# Mutations in a nanobody against a Litoribacter MoaD/ThiS family protein

The starting design was a 123-residue nanobody (VHH), modelled against a MoaD/ThiS family protein from Litoribacter. All structures and binding outcomes described here were computed, not measured. Residues are numbered sequentially along each chain, without an antibody numbering scheme.

Target: MKIMAFGVIAEKLGQAELKIEQPQNISELRETLLNTYPQLASLKFTIALNKQVVSEDKAIGPDDEVALLPPFSGG

Starting nanobody: QVQLQESGGGLVQPGGSLRLSCAASGDISNVLSVGWYRQAPGHQRELVAVKFVGGSDYYTESVKGRFTISRDNARKMVYLQMNSLKPEDTAVYYCNAYILRRVSGGLYYFDYWGQGTQVTVSS

Structure prediction before any mutation:
Amino acid sequence: MKIMAFGVIAEKLGQAELKIEQPQNISELRETLLNTYPQLASLKFTIALNKQVVSEDKAIGPDDEVALLPPFSGG
Amino acid sequence: QVQLQESGGGLVQPGGSLRLSCAASGDISNVLSVGWYRQAPGHQRELVAVKFVGGSDYYTESVKGRFTISRDNARKMVYLQMNSLKPEDTAVYYCNAYILRRVSGGLYYFDYWGQGTQVTVSS
């Protein structure tokens, strides 16, 4: 599964796209991300599923889009 | 909504330079990133450069050291300075922005794209 990374997340990881094993839900996604990219443990990030910011543990299918968003810092 | 319009493309000799411009109009508050993609005939659209809000810039490997992305927030402009151009840089170049918006039902991000500008590097 490809994941888009934005802002300080992409900068810290040195890449704008991440690859991980297909997770079944948001909880597994967070665990897999931290195992694959340990640098994320020191970052605050929000997950977007199919372009919507999510706060609940939702199922993830193979056709879903995932993005990691930093907190917005207004100019 | 948001409209993006590219300009500055054209025909240039190998080793030459071009500066692409992208003018944004509409509500561009809460920008996550702005960037440039390109698509050559028979190829998929590929990421060229991204400027992340509050972060360092990203460049695809084939353009590092030759291209520079920049942004003028006051004028709502994004630029791509392309130096030392090569025939393999020939493509349609697209401006892109990702914007975070709160709408009915939640917080969403949206992607916006320009119409593209042709860059041709040929002897």
């Amino acid at each position: 599964m490809k994941i888009m990374a934005f802002g300080v997340i992409a900068e810290k990881l040195g890449q704008a796209e991440l690859k991980i094993e297909q997770p079944q839900n948001i909880s597994e996604l967070r665990e897999t991300l931290l195992n694959t990219y340990p640098q994320l443990a020191s970052l605050k990030f929000t997950i977007a599923l199919n372009k919507q910011v999510v706060s609940e543990d939702k199922a993830i299918g193979p056709d879903d889009e995932v993005a990691l968003l930093p907190p917005f810092s207004g100019g | 909504q948001v409209q993006l319009q590219e300009s500055g493309g054209g025909l240039v000799q190998p080793g030459g330079s071009l500066r692409l411009s992208c003018a944004a109009s509409g509500d561009i508050s809460n920008v996550l990133s702005v960037g440039w993609y390109r698509q050559a005939p028979g190829h998929q659209r590929e990421l060229v450069a991204v400027k992340f809000v509050g972060g360092s810039d990203y460049y695809t490997e084939s353009v590092k050291g030759r291209f520079t992305i920049s942004r003028d927030n006051a004028r709502k402009m994004v630029y791509l300075q392309m130096n030392s151009l090569k025939p393999e840089d020939t493509a349609v170049y697209y401006c892109n922005a990702y914007i975070l918006r709160r709408v009915s039902g939640g917080l969403y991000y949206f992607d916006y794209w320009g119409q593209g500008t042709q860059v041709t590097v040929s002897s």

The nanobody sat across two neighboring areas of the target. In the first, L32 of CDR1, F52 of CDR2 and Y98 of CDR3 gathered around target F6. Y98 also reached target M4, F52 covered target G7 and A10, and S56 of CDR2 hydrogen-bonded to target E11 in a helix.

In the second, CDR3 ran along the target loop K51–V53. L107 and Y109 paired their backbones with it, G105 and Y108 hydrogen-bonded to target Q52, and D111 formed a salt bridge with target K51. The Y109 ring lay against that lysine and the target strand residues A48 and A67.

Each trial mutated the best design so far, called the template, and was compared with it.

## Trial 1: Y58->L

Y58->L in CDR2 outperformed the starting design in silico. The tyrosine had only grazed target G14 and Q15, whereas leucine settled against both and also reached target A10 and A16. Binder Y109 gained contact with target M4. A compact, branched side chain probably suited this patch of mostly small residues better than a long, flat ring. The variant became the template.

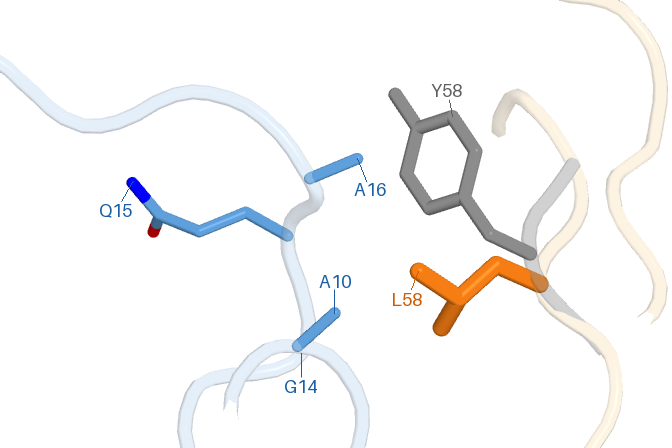
Binder Y58->L beside target A10, G14, Q15 and A16, with the old side chain in gray, the new one in orange and target residues in blue. Throughout, dashed lines are the polar contacts of just the one model drawn; the text counts only contacts that most of the models share.

## Trial 2: G55->A and R102->G

Together, G55->A in CDR2 and R102->G in CDR3 gave a predicted gain. G55 had made only slight contact with target E11, while alanine fitted against target G7, V8 and E11 at the start of the helix. Binder S56 regained its backbone hydrogen bond to E11. Position 102 had no persistent target contact as either residue.

Filling a small gap with a methyl group is a plausible explanation, but neither mutation was tried alone, so the credit cannot be assigned. Both were carried forward with L58 in the new template.

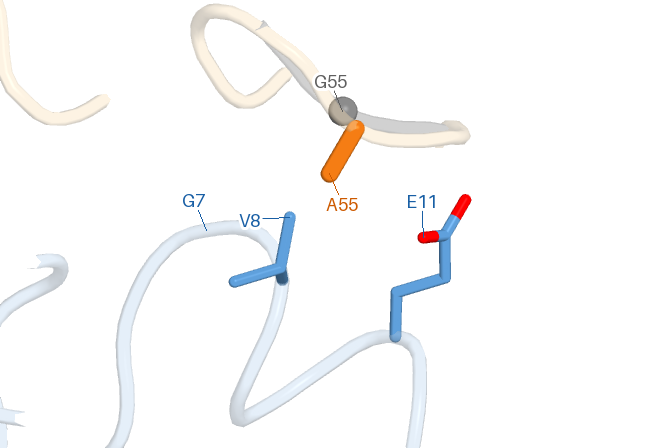
Binder G55->A with target G7, V8 and E11.

## Trial 3: S104->G

S104->G in CDR3 left predicted binding about the same. Neither residue held a lasting contact with the target. Neighboring binder G105 lost its backbone hydrogen bond to target Q52, which suggests that this bond contributed little. The template was kept.

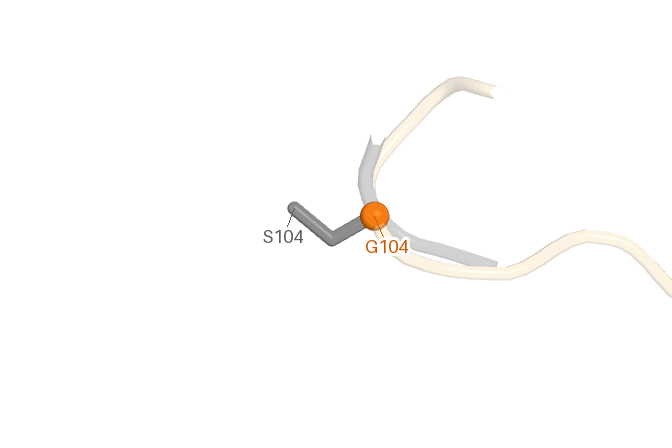
Binder S104->G, with no target residue near enough to be drawn.

## Trial 4: Y109->S

The calculation strongly disfavored Y109->S in CDR3. The tyrosine had lain among target M4, A48, K51 and A67 while its backbone bonded to K51. The serine variant could not be placed reliably on the target, so its contacts are unknown. Serine is probably far too small to cover this largely nonpolar surface, and the mutation was dropped.

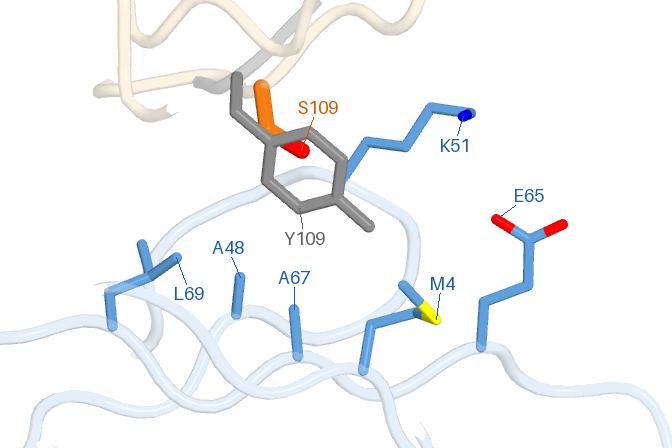
Binder Y109->S with target M4, A48, K51, E65, A67 and L69.

## Trial 5: Y108->H

Y108->H in CDR3 performed on a par with the template in silico. Tyrosine had rested on target Q52 and hydrogen-bonded to it. Histidine lay against target K51 and Q52 and bonded to the K51 backbone instead. One polar ring seemed able to stand in for another here, and Y108 stayed.

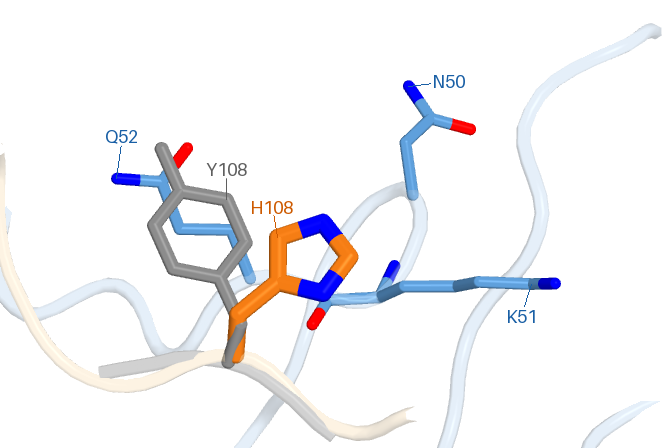
Binder Y108->H with target N50, K51 and Q52.

## Trial 6: Y109->N

Y109->N was expected to reduce affinity sharply. Asparagine preserved the backbone hydrogen bond with target K51 and touched target L69, but gave up the ring's packing against target M4, A48, K51 and A67. Binder L32 also lost target F6, and binder Y98 lost target M4. Backbone pairing was apparently not enough without the large side chain, which may also have steadied the surrounding contacts. The tyrosine was retained.

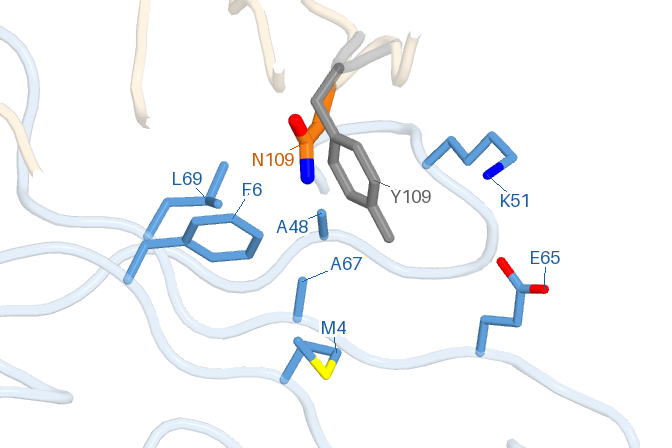
Binder Y109->N with target M4, F6, A48, K51, E65, A67 and L69.

## Trial 7: L107->F

The calculation showed no preference between L107->F in CDR3 and the template. Both residues paired their backbones with target V53 and leaned on target V53 and F72. Either hydrophobic side chain seemed adequate, and the larger ring found no new partner. L107 remained.

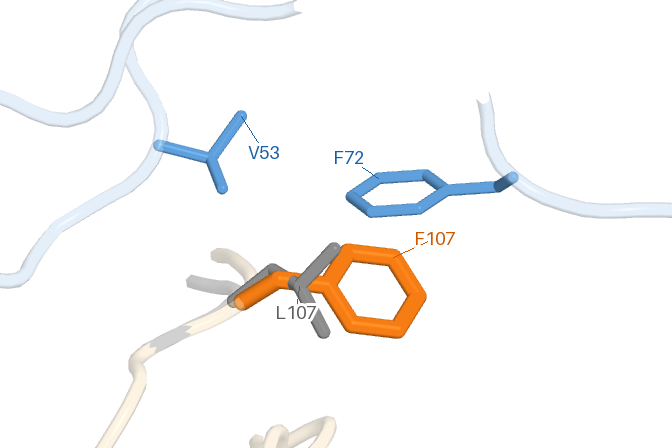
Binder L107->F with target V53 and F72.

## Trial 8: G105->T

G105->T in CDR3 brought neither a predicted gain nor a loss. Threonine kept glycine's backbone hydrogen bond to target Q52 and added no contact. Since that bond does not use the side chain, the position plausibly had room for either residue. The template did not change.

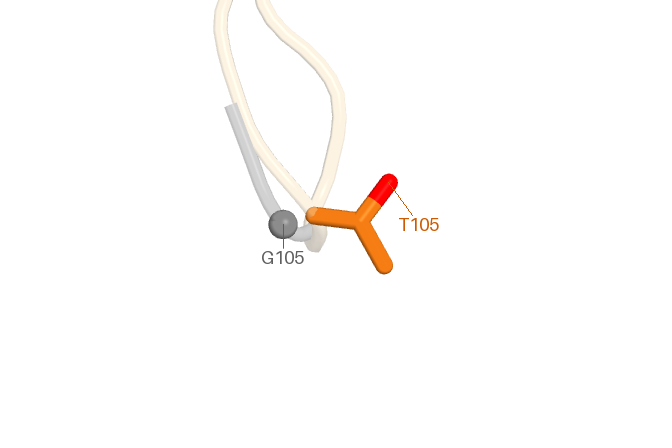
Binder G105->T, with no target residue within drawing range.

## Trial 9: L32->D and G106->Q

The combination of L32->D in CDR1 and G106->Q in CDR3 badly underperformed in silico. Leucine had packed against target F6, but aspartate found no stable partner. Glutamine hydrogen-bonded to target Q52, which glycine had only brushed. The nanobody also shifted: its A55 lost target G7, its G105 lost the bond to Q52, and its Y109 traded target M4 for F6.

Replacing a hydrophobic neighbor of F6 with a charged group is a likely cause, although the paired mutations prevent a firm attribution. Neither was kept.

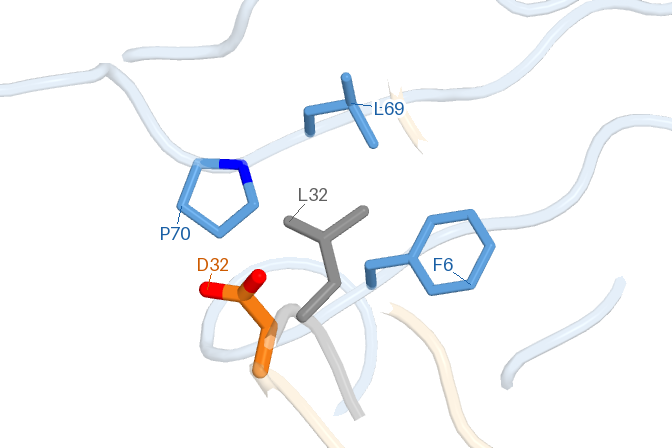
Binder L32->D with target F6, L69 and P70.

## Trial 10: F52->A

F52->A in CDR2 produced a predicted loss. The phenylalanine ring had covered target F6, G7 and A10, while alanine scarcely reached G7. Binder Y109 exchanged its contact with target M4 for one with F6. Because glycine and alanine offer little side chain, the binder probably has to supply the bulk that fills this spot. F52 stayed in the template.

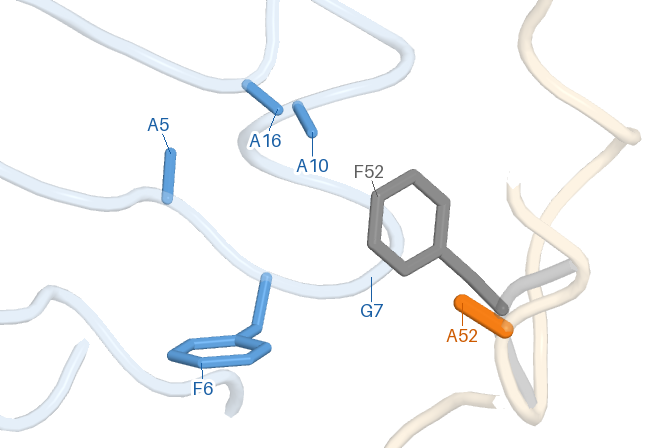
Binder F52->A with target A5, F6, G7, A10 and A16.

## Trial 11: Y98->I

Y98->I in CDR3 was heavily disfavored by the calculation. Tyrosine had spanned target M4 and F6. Isoleucine met only F6, and binder L32 lost its own contact with that ring. Hydrophobic character alone appeared insufficient, perhaps because a short, branched side chain could not bridge the two target residues. The mutation was discarded.

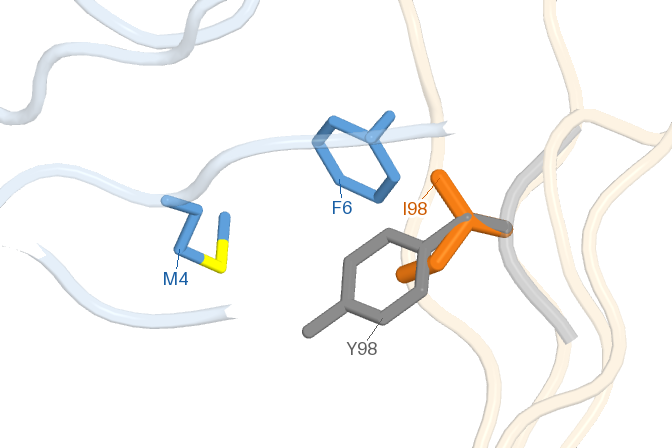
Binder Y98->I with target M4 and F6.

## Trial 12: S56->R and G106->T

With S56->R in CDR2 and G106->T in CDR3, expected affinity was essentially unchanged. Arginine kept the packing and backbone bond to target E11 and replaced serine's side-chain hydrogen bond with a salt bridge. Threonine rested on target Q52 more fully than glycine had, but binder G105 and Y108 lost their hydrogen bonds to it. Binder L58 gained contact with target A10 and lost A16.

These changes may have offset one another, and an exposed salt bridge often adds little because both charges are already well hydrated. The template was retained.

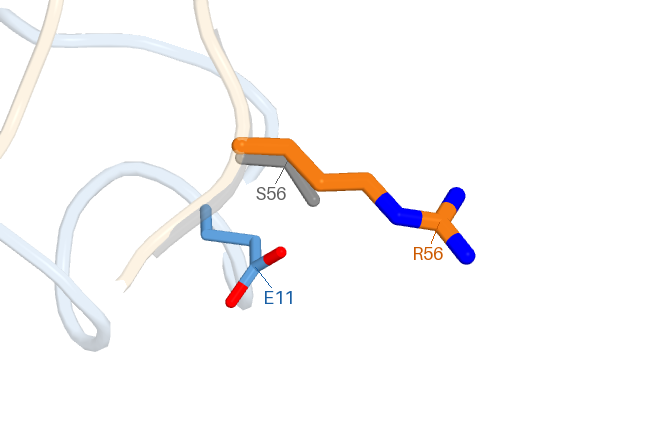
Binder S56->R with target E11.

## Trial 13: F52->L and V53->S

The CDR2 pair F52->L and V53->S roughly matched the template in silico. Leucine kept phenylalanine's contacts with target G7 and A10, lost F6 and added E11. Binder position 53 only skimmed target G7 as either residue. Elsewhere, binder S33 met target F6 and L32 reached target L69, while Y109 lost target M4.

Set beside F52->A, this suggests that position 52 needed hydrophobic bulk more than aromaticity, though the accompanying mutation leaves some doubt. Neither mutation was adopted.

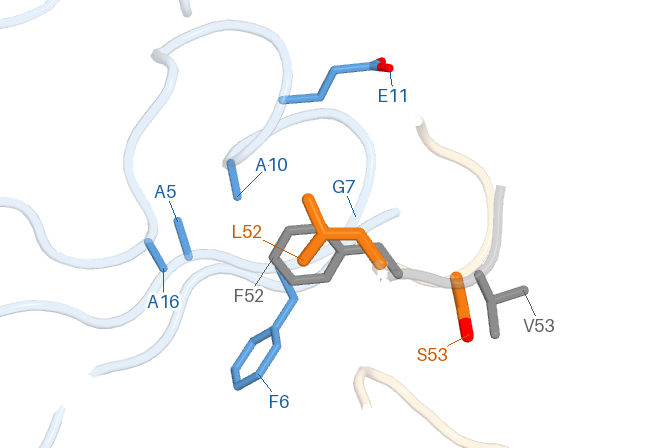
Binder F52->L and V53->S with target A5, F6, G7, A10, E11 and A16.

## Trial 14: D111->E

D111->E in CDR3 was neutral in the calculation. Both acids formed a salt bridge with target K51, and binder S33 picked up a contact with target F6. The flexible lysine could presumably accommodate either length. D111 was kept.

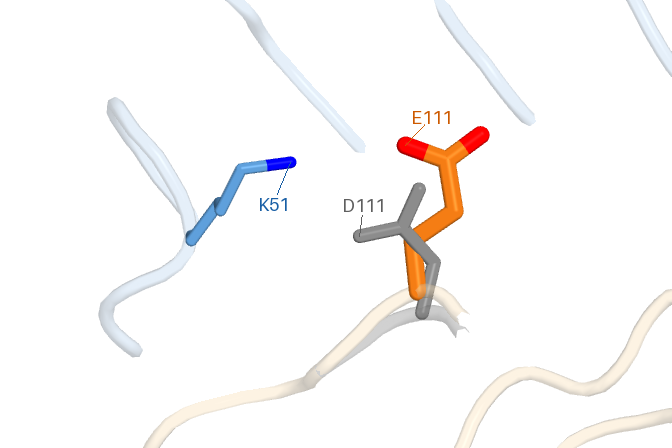
Binder D111->E with target K51.

## Trial 15: Y109->R

A large predicted loss followed Y109->R. No dependable binding arrangement emerged to compare with tyrosine's contacts at target M4, A48, K51 and A67. Arginine is large, but it would bring a positive charge onto a mostly nonpolar patch beside a lysine. Together with the serine and asparagine results, this pointed to a need for a broad, uncharged ring. The template stood.

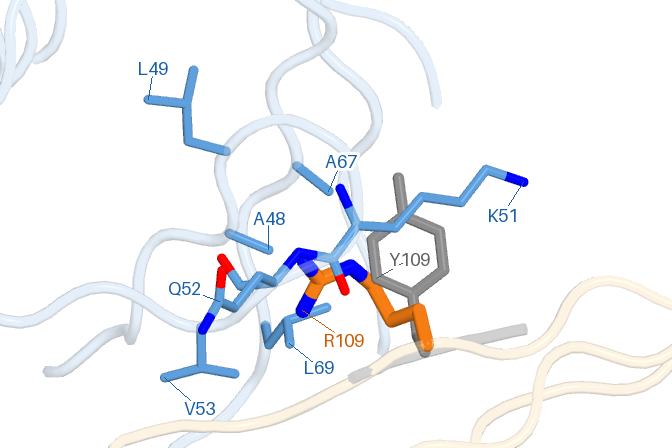
Binder Y109->R, laid onto the template's pose, with target A48, L49, K51, Q52, V53, A67 and L69.

## Trial 16: Y98->R

Y98->R fell far short of the template in silico. Like isoleucine, arginine kept tyrosine's contact with target F6 but lost M4. Two very different replacements thus missed the same methionine, suggesting that the flat aromatic ring was what fitted against both target residues. Y98 was preserved.

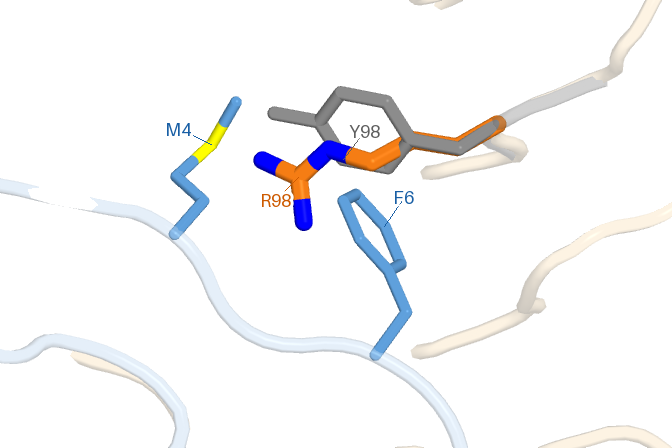
Binder Y98->R with target M4 and F6.

## Trial 17: S33->T

S33->T in CDR1 was expected to reduce affinity greatly. Threonine pressed against target F6, which serine had only just reached, while binder L32 lost its contact with the ring. The added methyl group may have crowded this cluster, although the contacts do not fully explain so large an effect. The mutation was not carried forward.

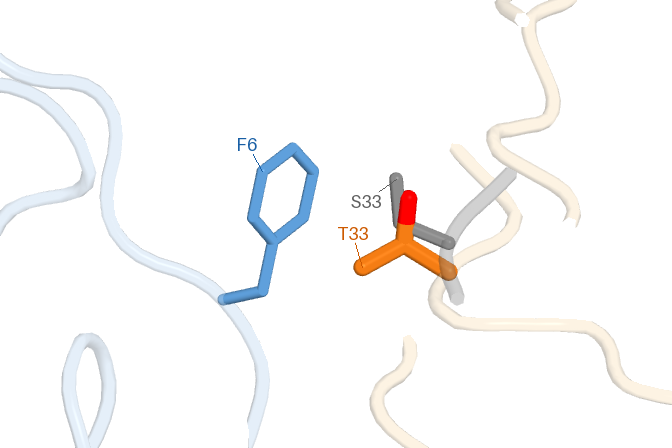
Binder S33->T with target F6.

## The final design

The best design overall was the template from trial 2, carrying G55->A, Y58->L and R102->G. It far outperformed the starting design in silico, and its interface was predicted with moderate confidence. It retained the main starting contacts, added packing through A55 and L58, and placed its L100 and L107 against target F72.

Final nanobody: QVQLQESGGGLVQPGGSLRLSCAASGDISNVLSVGWYRQAPGHQRELVAVKFVGASDLYTESVKGRFTISRDNARKMVYLQMNSLKPEDTAVYYCNAYILRGVSGGLYYFDYWGQGTQVTVSS

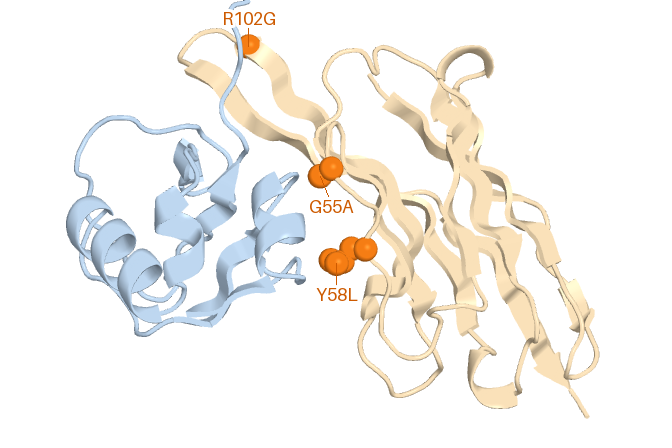
The final complex, with the target in pale blue, the nanobody in pale orange and the side chains that differ from the start as orange spheres.

## What the predictions favor for this target

The predictions favored a hydrophobic core around target M4, F6, A48 and A67. Binder Y98 and Y109 carried it, and every replacement tried for either tyrosine brought a large predicted loss. Binder position 52 was best filled by a bulky hydrophobe over target G7 and A10. Binder L32, with a small serine beside it at 33, also appeared important, since every variant that lost the L32 contact with target F6 fared much worse.

The predicted gains came with compact nonpolar side chains in CDR2: leucine at 58 against target G14–A16, and alanine at 55 against the helix, the latter tested only alongside R102->G.

Along target K51–V53, the modelled backbone pairing tolerated more variety. Leucine or phenylalanine served at binder position 107, tyrosine or histidine at 108, and either acid at 111. Trials that introduced new polar bonds to target E11 or Q52 showed no predicted gain. The calculations argued chiefly against shrinking the core side chains, putting charges among them, or crowding target F6.